The site on this FMN-binding domain-containing protein from Gammaproteobacteria posed a problem of mixed chemistry. It was made largely of β-strands, with aromatic and aliphatic side chains, glycines and charged residues close together. A binder had to cover nonpolar surface without leaving polar groups buried and unpaired.

Target sequence: MYLVRDDSGELNKIILPIRGYGLWSTLYGFMALESDGNTVAGLGFYEHAETPGLGGEVDNPSWKAIWPGKQVFREDQVAIQVLKGAVPAGSTEKQWQVDGLSGATLTTKGVDNLVRYWMGDQGFKPLLENLRRGEA

Starting nanobody (VHH) sequence: EVQLVESGGGLVQAGGSLRLSCVASGIISSNYLMAWYRQPPGNERDWVATIVDESAFYADSVKGRFTVSRDNAKNTLYLQMNSLEPEDTATYYCWDFFEDIWGQGTLVTVSS

Computed backbone of the complex, before any changes:
Amino acid sequence: MYLVRDDSGELNKIILPIRGYGLWSTLYGFMALESDGNTVAGLGFYEHAETPGLGGEVDNPSWKAIWPGKQVFREDQVAIQVLKGAVPAGSTEKQWQVDGLSGATLTTKGVDNLVRYWMGDQGFKPLLENLRRGEA
Amino acid sequence: EVQLVESGGGLVQAGGSLRLSCVASGIISSNYLMAWYRQPPGNERDWVATIVDESAFYADSVKGRFTVSRDNAKNTLYLQMNSLEPEDTATYYCWDFFEDIWGQGTLVTVSS
């Protein structure tokens, strides 16, 4: 976990190394959170070998651009999820829902699994809770 | 408009050293998560190194030979390349995580 501070010493971003298995390869990347430890600032993968045009769409700028502003937790539990398809227009839970990769069901499931794992009790959730208590 | 511009590439003999620069122009909201990639002639783009704030990590093929650093005052990312080998010949690109943008690339040729 990397804590990035601005010039005044205030916490700016929380950067979390993440990894998981997609369809063909291990995905290596980062989840960036705003200083609240809940609002996604970005998600991206720097290394993988998923199929171009299918699971390789994790690199698609339009797909990556849907992540900023999403919420990770709801009532202190991991709530963010990557759906199999698009988030429905009528959804009342859009802030915790991310569009899936069209035509890439197994890579989509891999991303959903790795995000929920790393934000949960086995990953960074305990450290994020400690960080919030230290700032309160 | 935000742009990344790489420079410092050139021809160097094996065993030599070279320092690449990646200058960010325009307003970048965050430049503390950046990476270097390279594309050998006729091959796919390969990851080289990533810097997160003041911490850096490297692909196995360059570990111990390459060093990433950043000068925030100049909005510049550096790649110091030592003990260069012919296999390091490639076009080198910088990438910014938050803006999701690439530079134009700078060519490094390592002769035997």
């Amino acid at each position: 976990m990397y804590l990035v501070r601005d010039d005044s010493g205030e916490l700016n971003k929380i950067i979390l190394p993440i990894r998981g298995y997609g369809l063909w390869s291990t995905l290596y990347g980062f989840m960036a959170l705003e200083s609240d430890g809940n609002t996604v600032a970005g998600l991206g993968f720097y290394e993988h070998a998923e199929t171009p045009g299918l699971g390789g769409e994790v690199d698609n700028p339009s797909w990556k651009a849907i992540w900023p502003g999403k919420q990770v937790f709801r009532e202190d539990q991991v709530a963010i999820q990557v759906l199999k398809g698009a988030v429905p227009a009528g959804s009342t839970e859009k802030q915790w829902q991310v569009d899936g990769l069209s035509g890439a069901t197994l890579t989509t499931k891999g991303v959903d699994n790795l995000v929920r794992y790393w934000m949960g009790d086995q990953g960074f959730k305990p450290l994020l809770e400690n960080l919030r208590r230290g700032e309160a | 408009e935000v742009q990344l511009v790489e420079s410092g590439g050139g021809l160097v003999q094996a065993g030599g050293s070279l320092r690449l620069s990646c200058v960010a122009s325009g307003i970048i909201s965050s430049n503390y998560l950046m990476a270097w990639y390279r594309q050998p002639p006729g091959n796919e783009r390969d990851w080289v190194a990533t810097i997160v704030d003041e911490s850096a990590f490297y692909a196995d093929s360059v570990k111990g030979r390459f060093t990433v650093s950043r000068d925030n005052a100049k909005n510049t990312l550096y790649l110091q390349m030592n003990s260069l080998e012919p296999e390091d010949t490639a076009t080198y690109y910088c990438w910014d995580f938050f803006e999701d943008i690439w530079g134009q690339g700078t060519l490094v040729t390592v002769s035997s």

Nothing was tested in an assay, so all structures and effects on binding are a model's predictions. Residues are numbered sequentially along each chain, not by an antibody scheme.

In the starting complex, the binder's CDR1 (Tyr32, Leu33) and CDR2 (Thr50, Val52, Ser55, Phe57) lay across a target surface that included Tyr2, Val4, Ile15 and Phe30. CDR3 placed Phe97 and Phe98 on the strands, and its Asp100 formed a salt bridge with target Lys64. Framework residues Tyr37 and Trp47 met target Tyr46. Each variant was compared with its parent, the best design up to that point.

## Variant 1: V52A

V52A, in CDR2, was expected to reduce affinity sharply. The binder's Val52 had packed against target Tyr2, Ile15 and Phe30, whereas alanine reached only Phe30. Binder Phe97 also lost its contact with Phe30. Removing the valine's methyl groups probably left a gap in a hydrophobic cluster and loosened the packing nearby. The starting design remained the parent.

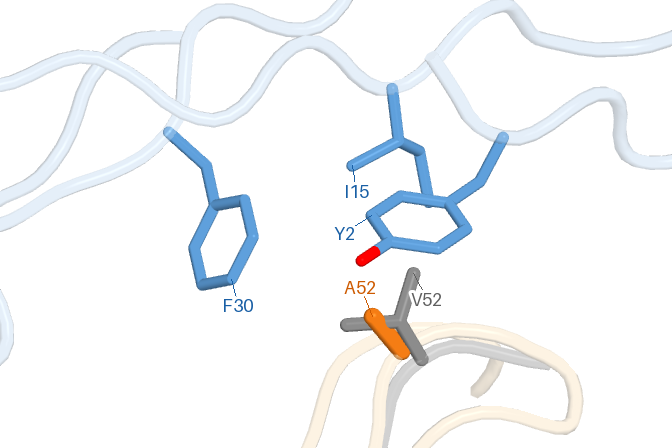
V52A beside target Tyr2, Ile15 and Phe30, with the old side chain in gray, the new one in orange and target residues in blue. The close-ups each come from a single predicted structure, whose polar contacts are dashed; the text goes by what most predictions agree on, which may be fewer bonds.

## Variant 2: T50V

The CDR2 edit T50V was expected to enhance affinity. Binder Thr50 had rested on target Phe30, and the valine lay against target Tyr46 instead. The two side chains have nearly the same shape, but valine carries a methyl group in place of the hydroxyl. A wholly nonpolar group plausibly suited the space between these aromatic rings, since it is less costly to remove from water. This variant became the parent.

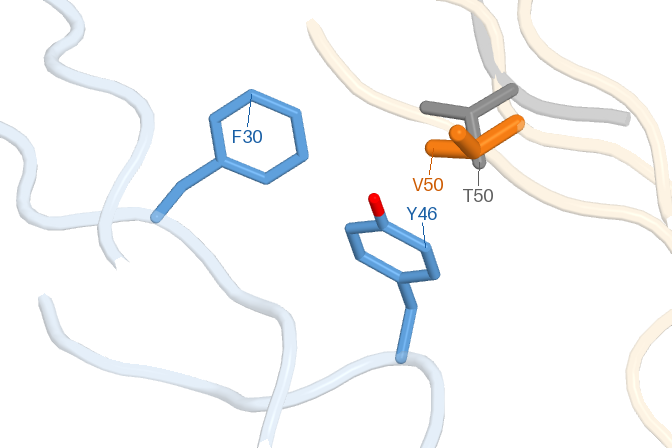
T50V with target Phe30 and Tyr46.

## Variant 3: S30D/V50T/S55D/E99K

A large reduction in affinity was expected from S30D/V50T/S55D/E99K. In the binder, Asp30 gained a hydrogen bond to target Asn12, and Asp55 added one to target Tyr2 while still packing on it. Position 99 made no lasting contact as either glutamate or lysine. The restored Thr50 moved from target Tyr46 back to Phe30. Undoing the previous gain may have contributed, but the individual effects could not be separated. The new hydrogen bonds did not rescue the combination, and it was discarded.

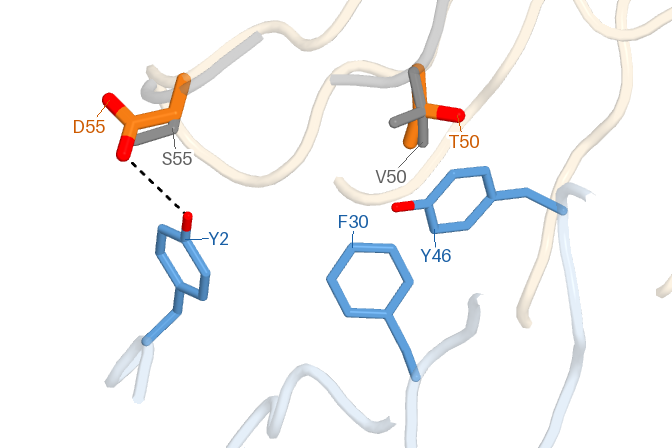
V50T and S55D with target Tyr2, Phe30 and Tyr46.

## Variant 4: Y32N/V50Y/S55L/F98Y

Y32N/V50Y/S55L/F98Y was expected to reduce affinity substantially. Binder Asn32 kept the packing on target Val4 but lacked the tyrosine's hydrogen bond to target Asn12. Binder Leu55 stayed on target Tyr2, while Tyr98 retained target Lys13 and Ala32 but lost Ile15.

The bulkier binder Tyr50 reached both Phe30 and Tyr46 of the target. Meanwhile, framework Tyr37 lost its packing on Tyr46 and its hydrogen bond to that residue's backbone. Crowding by the new ring was one possible cause, though no single edit could be blamed. The parent was unchanged.

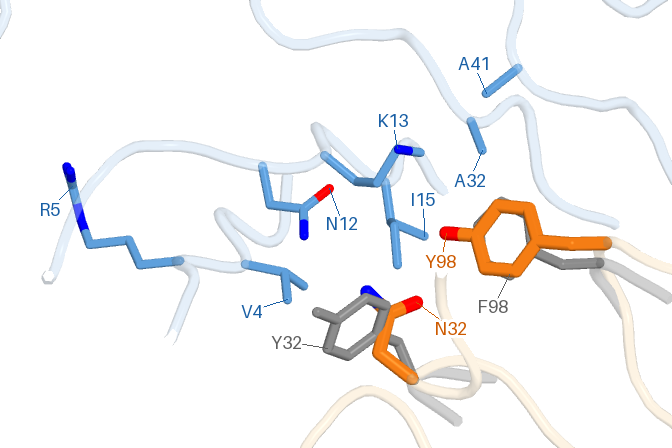
F98Y and Y32N near target Val4, Asn12, Lys13, Ile15 and Ala32.

## Variant 5: S55D

On its own, S55D was expected to leave affinity about the same. The CDR2 aspartate kept serine's packing on target Tyr2 and added a hydrogen bond to it. Binder Asp53 also came against Tyr2, while binder Tyr37 stopped packing on target Tyr46. These changes may have offset one another, or the hydrogen bond may merely have replaced one to water. The edit was not kept, and it seemed unlikely to explain the loss in variant 3 by itself.

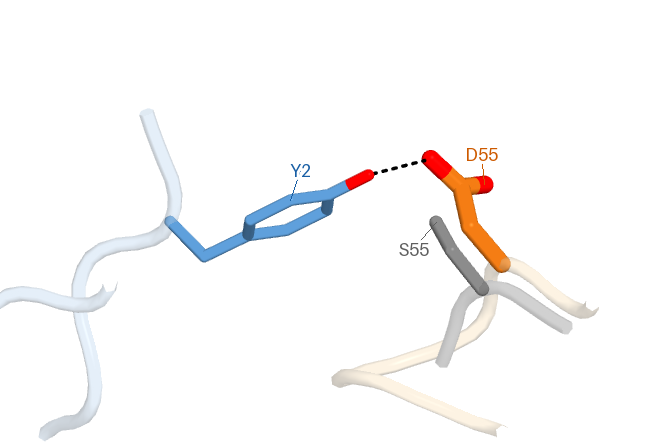
S55D beside target Tyr2.

## Variant 6: D53E/S55R/F97N/D100T

With D53E/S55R/F97N/D100T, affinity was expected to fall steeply. No reliable binding pose emerged, so only the parent's contacts could guide interpretation. There, binder Phe97 had covered target Phe30, Gly42, Leu43 and Gly44. Glycines leave a strand's backbone exposed, offering a flat bed that suits an aromatic ring better than a small amide. Threonine also could not replace the salt bridge from binder Asp100 to target Lys64.

In CDR2, Asp53 had made no persistent contact and Ser55 had lain on target Tyr2. The CDR3 edits were therefore the likelier causes, although neither was isolated. The variant was dropped.

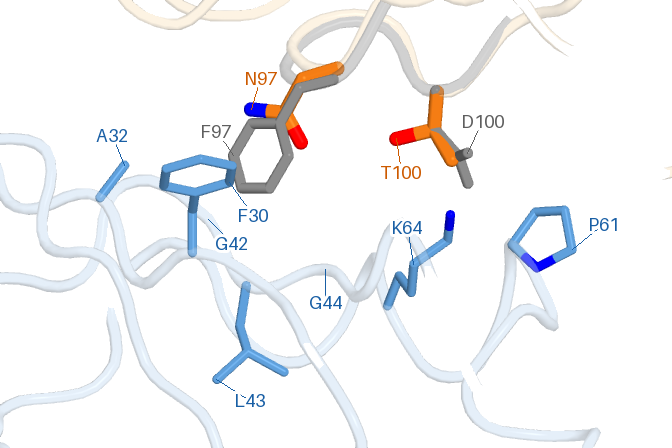
F97N and D100T laid onto the parent's pose, near target Phe30, Gly42, Leu43, Gly44 and Lys64.

## Variant 7: F98Y

The single CDR3 edit F98Y was expected to reduce affinity greatly. Binder Phe98 had packed on target Lys13, Ile15 and Ala32, but tyrosine held only Lys13. The added hydroxyl probably could not fit or find a partner against this nonpolar surface, which would displace the ring. This edit might also account for much of the loss in variant 4. Phe98 was retained.

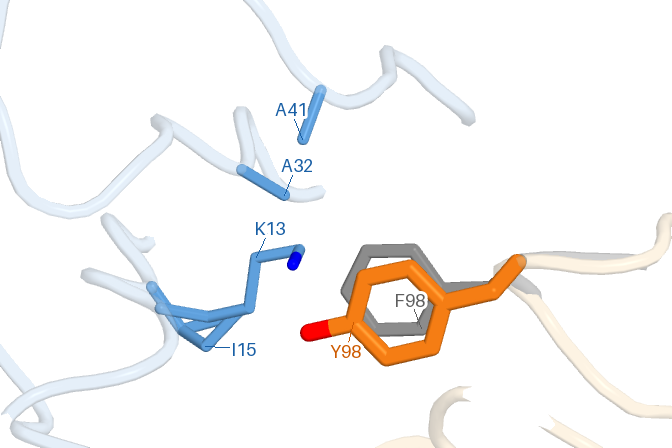
F98Y with target Lys13, Ile15, Ala32 and Ala41.

## Variant 8: D53V/F57L

Enhanced affinity was expected for the CDR2 pair D53V/F57L. Binder Asp53 had lacked a stable contact, and the valine only grazed target Tyr2, Leu3 and Val4. At binder position 57, a faint contact with target Tyr2 gave way to an equally faint one with Tyr46. Such marginal contacts did not explain the gain well. Removing a charge beside a nonpolar strand may have helped, but neither edit was tested alone. Both joined T50V in the new parent.

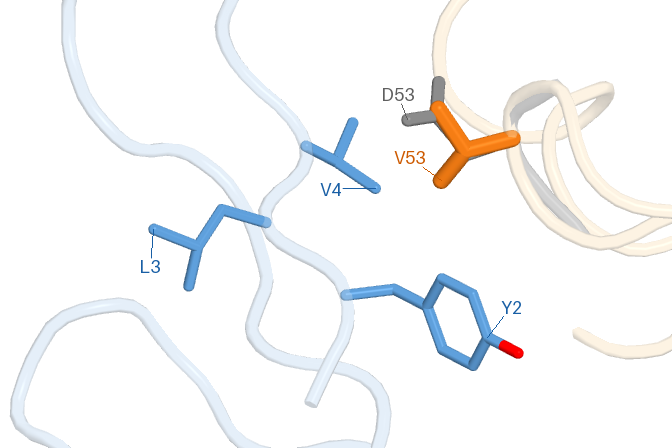
D53V near target Tyr2, Leu3 and Val4.

## Variant 9: V52W/F97L

V52W/F97L was expected to reduce affinity by a wide margin. Binder Trp52 kept target Tyr2 and Phe30 but missed Ile15. Binder Leu97 retained Gly44 and gained a backbone hydrogen bond with target Lys64, yet gave up Phe30, Gly42 and Leu43.

The surrounding contacts rearranged as well. Binder Phe98 left target Lys13 for Phe30 and Met31, and binder Trp47 formed a hydrogen bond to target Glu47. Binder Tyr37 and Ser55 lost their packing on Tyr46 and Tyr2, respectively. Both edits preserved hydrophobicity, which suggested that shape mattered too, although their shares of the loss were unknown. Neither was carried forward.

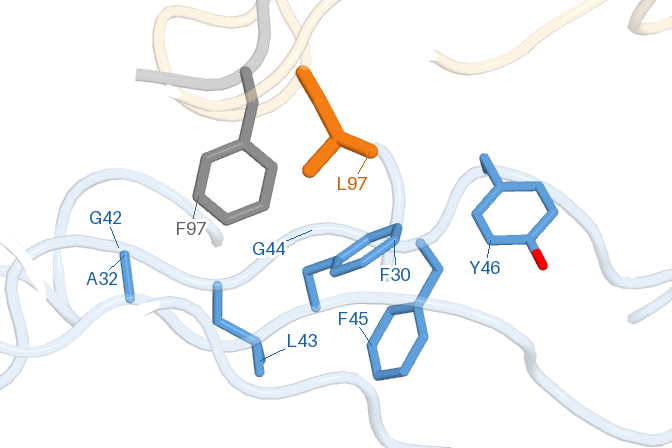
F97L over target Phe30 and the strand from Gly42 to Tyr46.

## Variant 10: S55D/W95E

S55D/W95E was expected to reduce affinity. Binder Asp55 again formed a hydrogen bond to target Tyr2. Glu95, in CDR3, only brushed target Lys64, as tryptophan had, and made no salt bridge. The pose shifted, and binder Phe97 left target Gly42 while gaining Phe45, Tyr46 and a backbone hydrogen bond with Lys64. Binder Tyr37 lost both its packing and its hydrogen bond at Tyr46.

Because S55D had been neutral in an earlier parent, W95E was the more probable cause. The tryptophan may have supported the binder's own structure. The parent stood.

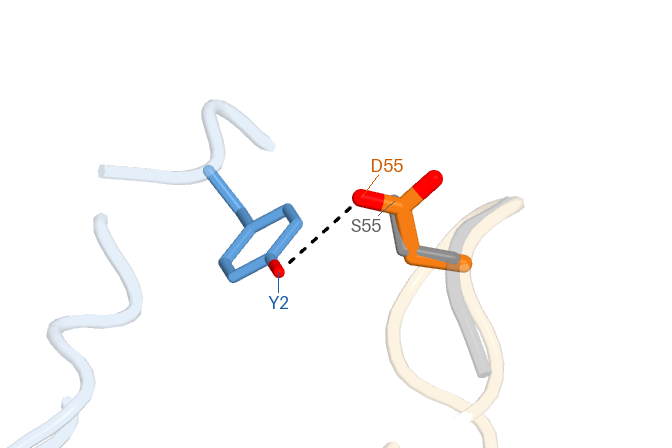
S55D with target Tyr2.

## Variant 11: S29A/L33Q/S55R/F98S

For S29A/L33Q/S55R/F98S, the expectation was a severe reduction in affinity. The complex could not be placed with confidence. In the parent, binder Leu33 had packed on target Ile15 and Phe30, and binder Phe98 on Lys13, Ile15 and Ala32. Making both polar probably stripped much of the nonpolar cover from Ile15. Binder Ser29 had scarcely reached target Asn12, and any effect of arginine beside target Tyr2 was unresolved. These edits were rejected.

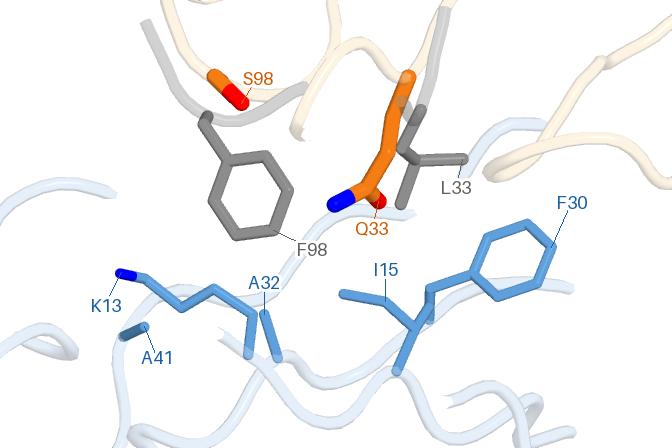
L33Q and F98S with target Lys13, Ile15, Phe30, Ala32 and Ala41.

## Variant 12: Y32Q/L33D/L57F/D100Q

Y32Q/L33D/L57F/D100Q was expected to reduce affinity drastically, and it yielded no dependable pose. In the parent's geometry, binder Asp33 would put a charge against target Ile15 and Phe30, and Gln100 would forfeit the ionic pairing with target Lys64. Binder Gln32 removed the ring that had rested on target Val4, while L57F reverted a residue that had only skimmed target Tyr46. The buried charge was a plausible but unproven cause. The parent was kept.

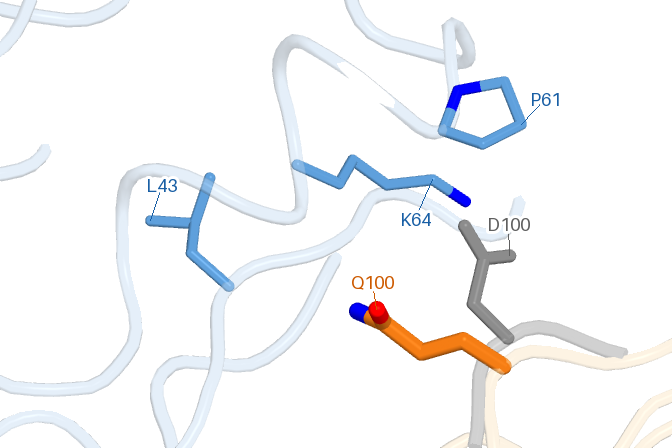
D100Q laid onto the parent's pose, near target Leu43, Pro61 and Lys64.

## Variant 13: Y32A/F98N

Affinity was expected to drop markedly with Y32A/F98N. Again, the bound arrangement was too uncertain to interpret. The edits removed the binder's aromatic rings from target Val4 and from the patch formed by Lys13, Ile15 and Ala32. Given the sensitivity of position 98 in variant 7, the small polar asparagine could have been enough, leaving the role of Y32A open. The variant was set aside.

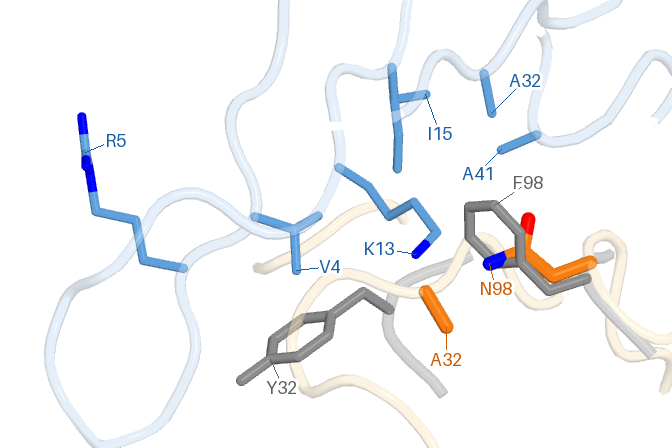
F98N and Y32A laid onto the parent's pose, near target Val4, Lys13, Ile15 and Ala32.

## Variant 14: L33I/S55H

Little change in affinity was expected from L33I/S55H. Binder Ile33 packed on target Ile15 and Phe30 as leucine had, and binder His55 remained on target Tyr2. Binder Phe98 gained target Ala41 but lost Lys13 and Ile15. Position 33 apparently tolerated another aliphatic side chain of the same size, which may have kept Ile15 covered. With no advantage, the pair was not adopted.

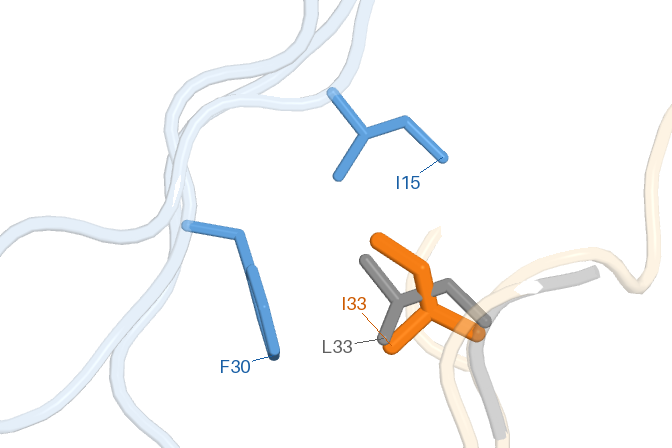
L33I against target Ile15 and Phe30.

## Variant 15: S30D

S30D, in CDR1, was expected to have essentially no effect on affinity. Binder Ser30 had made no regular contact, and the aspartate came only into slight contact with target Asn12. Binder Val50 lost its packing on target Tyr46 without evident cost. Position 30 probably lay at the solvent-exposed rim, where a charge is easily accommodated. The parent did not change.

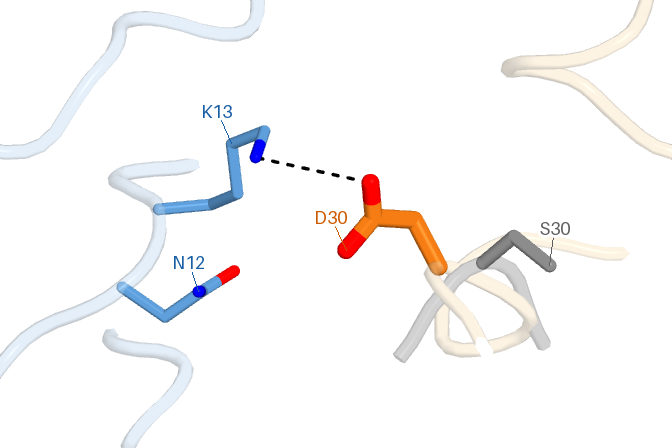
S30D near target Asn12 and Lys13.

## Variant 16: S30D/N31T/Y32P/A56T

S30D/N31T/Y32P/A56T was expected to enhance affinity. Binder Pro32 kept the tyrosine's contact with target Val4 and also reached Ile15. Binder Asp30 lightly touched target Val4 and Arg5, while positions 31 and 56 made no steady contact before or after. Elsewhere, binder Trp47 gained a hydrogen bond to target Glu47, and binder Val50 gained packing on target Phe30.

Proline's compact nonpolar ring may have fitted the strands while stiffening CDR1. S30D alone had been neutral, but the other edits were not separated, so the gain belonged to the set. All four were kept.

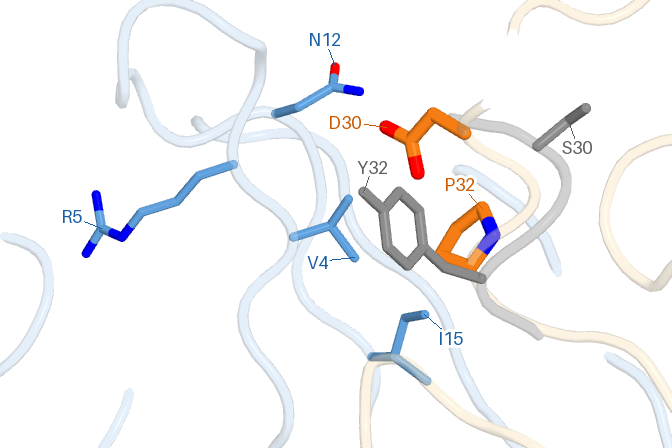
Y32P and S30D with target Val4, Arg5, Asn12 and Ile15.

## The final design

Variant 16 was the best design overall, carrying S30D/N31T/Y32P/T50V/D53V/A56T/F57L. Its interface was predicted with confidence, and it was expected to enhance affinity greatly relative to the start.

Final sequence: EVQLVESGGGLVQAGGSLRLSCVASGIISDTPLMAWYRQPPGNERDWVAVIVVESTLYADSVKGRFTVSRDNAKNTLYLQMNSLEPEDTATYYCWDFFEDIWGQGTLVTVSS

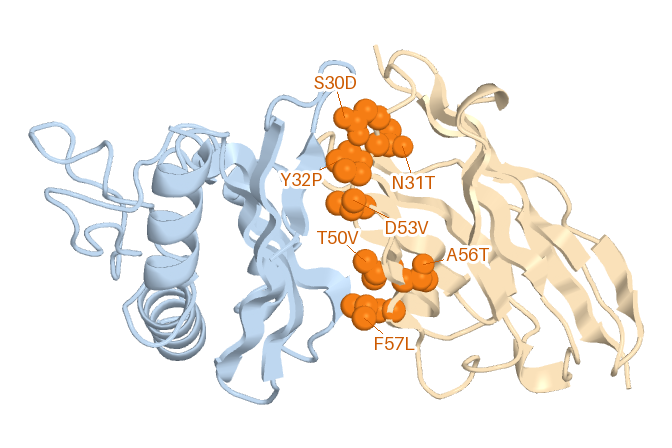
The final complex, with the target in pale blue, the binder in pale orange and side chains that differ from the start as orange spheres.

## What the predictions favored

The predictions favored close nonpolar packing around target Ile15 and Phe30. On the binder, this meant valine at 52, valine over threonine at 50, and leucine or isoleucine at 33. Phenylalanine was favored at 98, against target Lys13, Ile15, Ala32 and Ala41. Binder Phe97 over target Gly42 to Gly44 and Pro32 on target Val4 and Ile15 completed the core, although their support came only from combined edits.

Around that core, the best design kept framework Tyr37 and Trp47 on target Tyr46, with Trp47 also bonded to Glu47. It also kept Asp100 paired with target Lys64, a salt bridge whose value was never isolated. Binder positions 30 and 55 accepted aspartate, but the extra hydrogen bond to target Tyr2 brought no predicted benefit.

The clearest edits to avoid were shrinking binder Val52 and adding a hydroxyl to Phe98. Combinations that put polar residues at 33, 97 or 98, large aromatics at 50 or 52, leucine at 97 or glutamate at 95 were also expected to reduce affinity.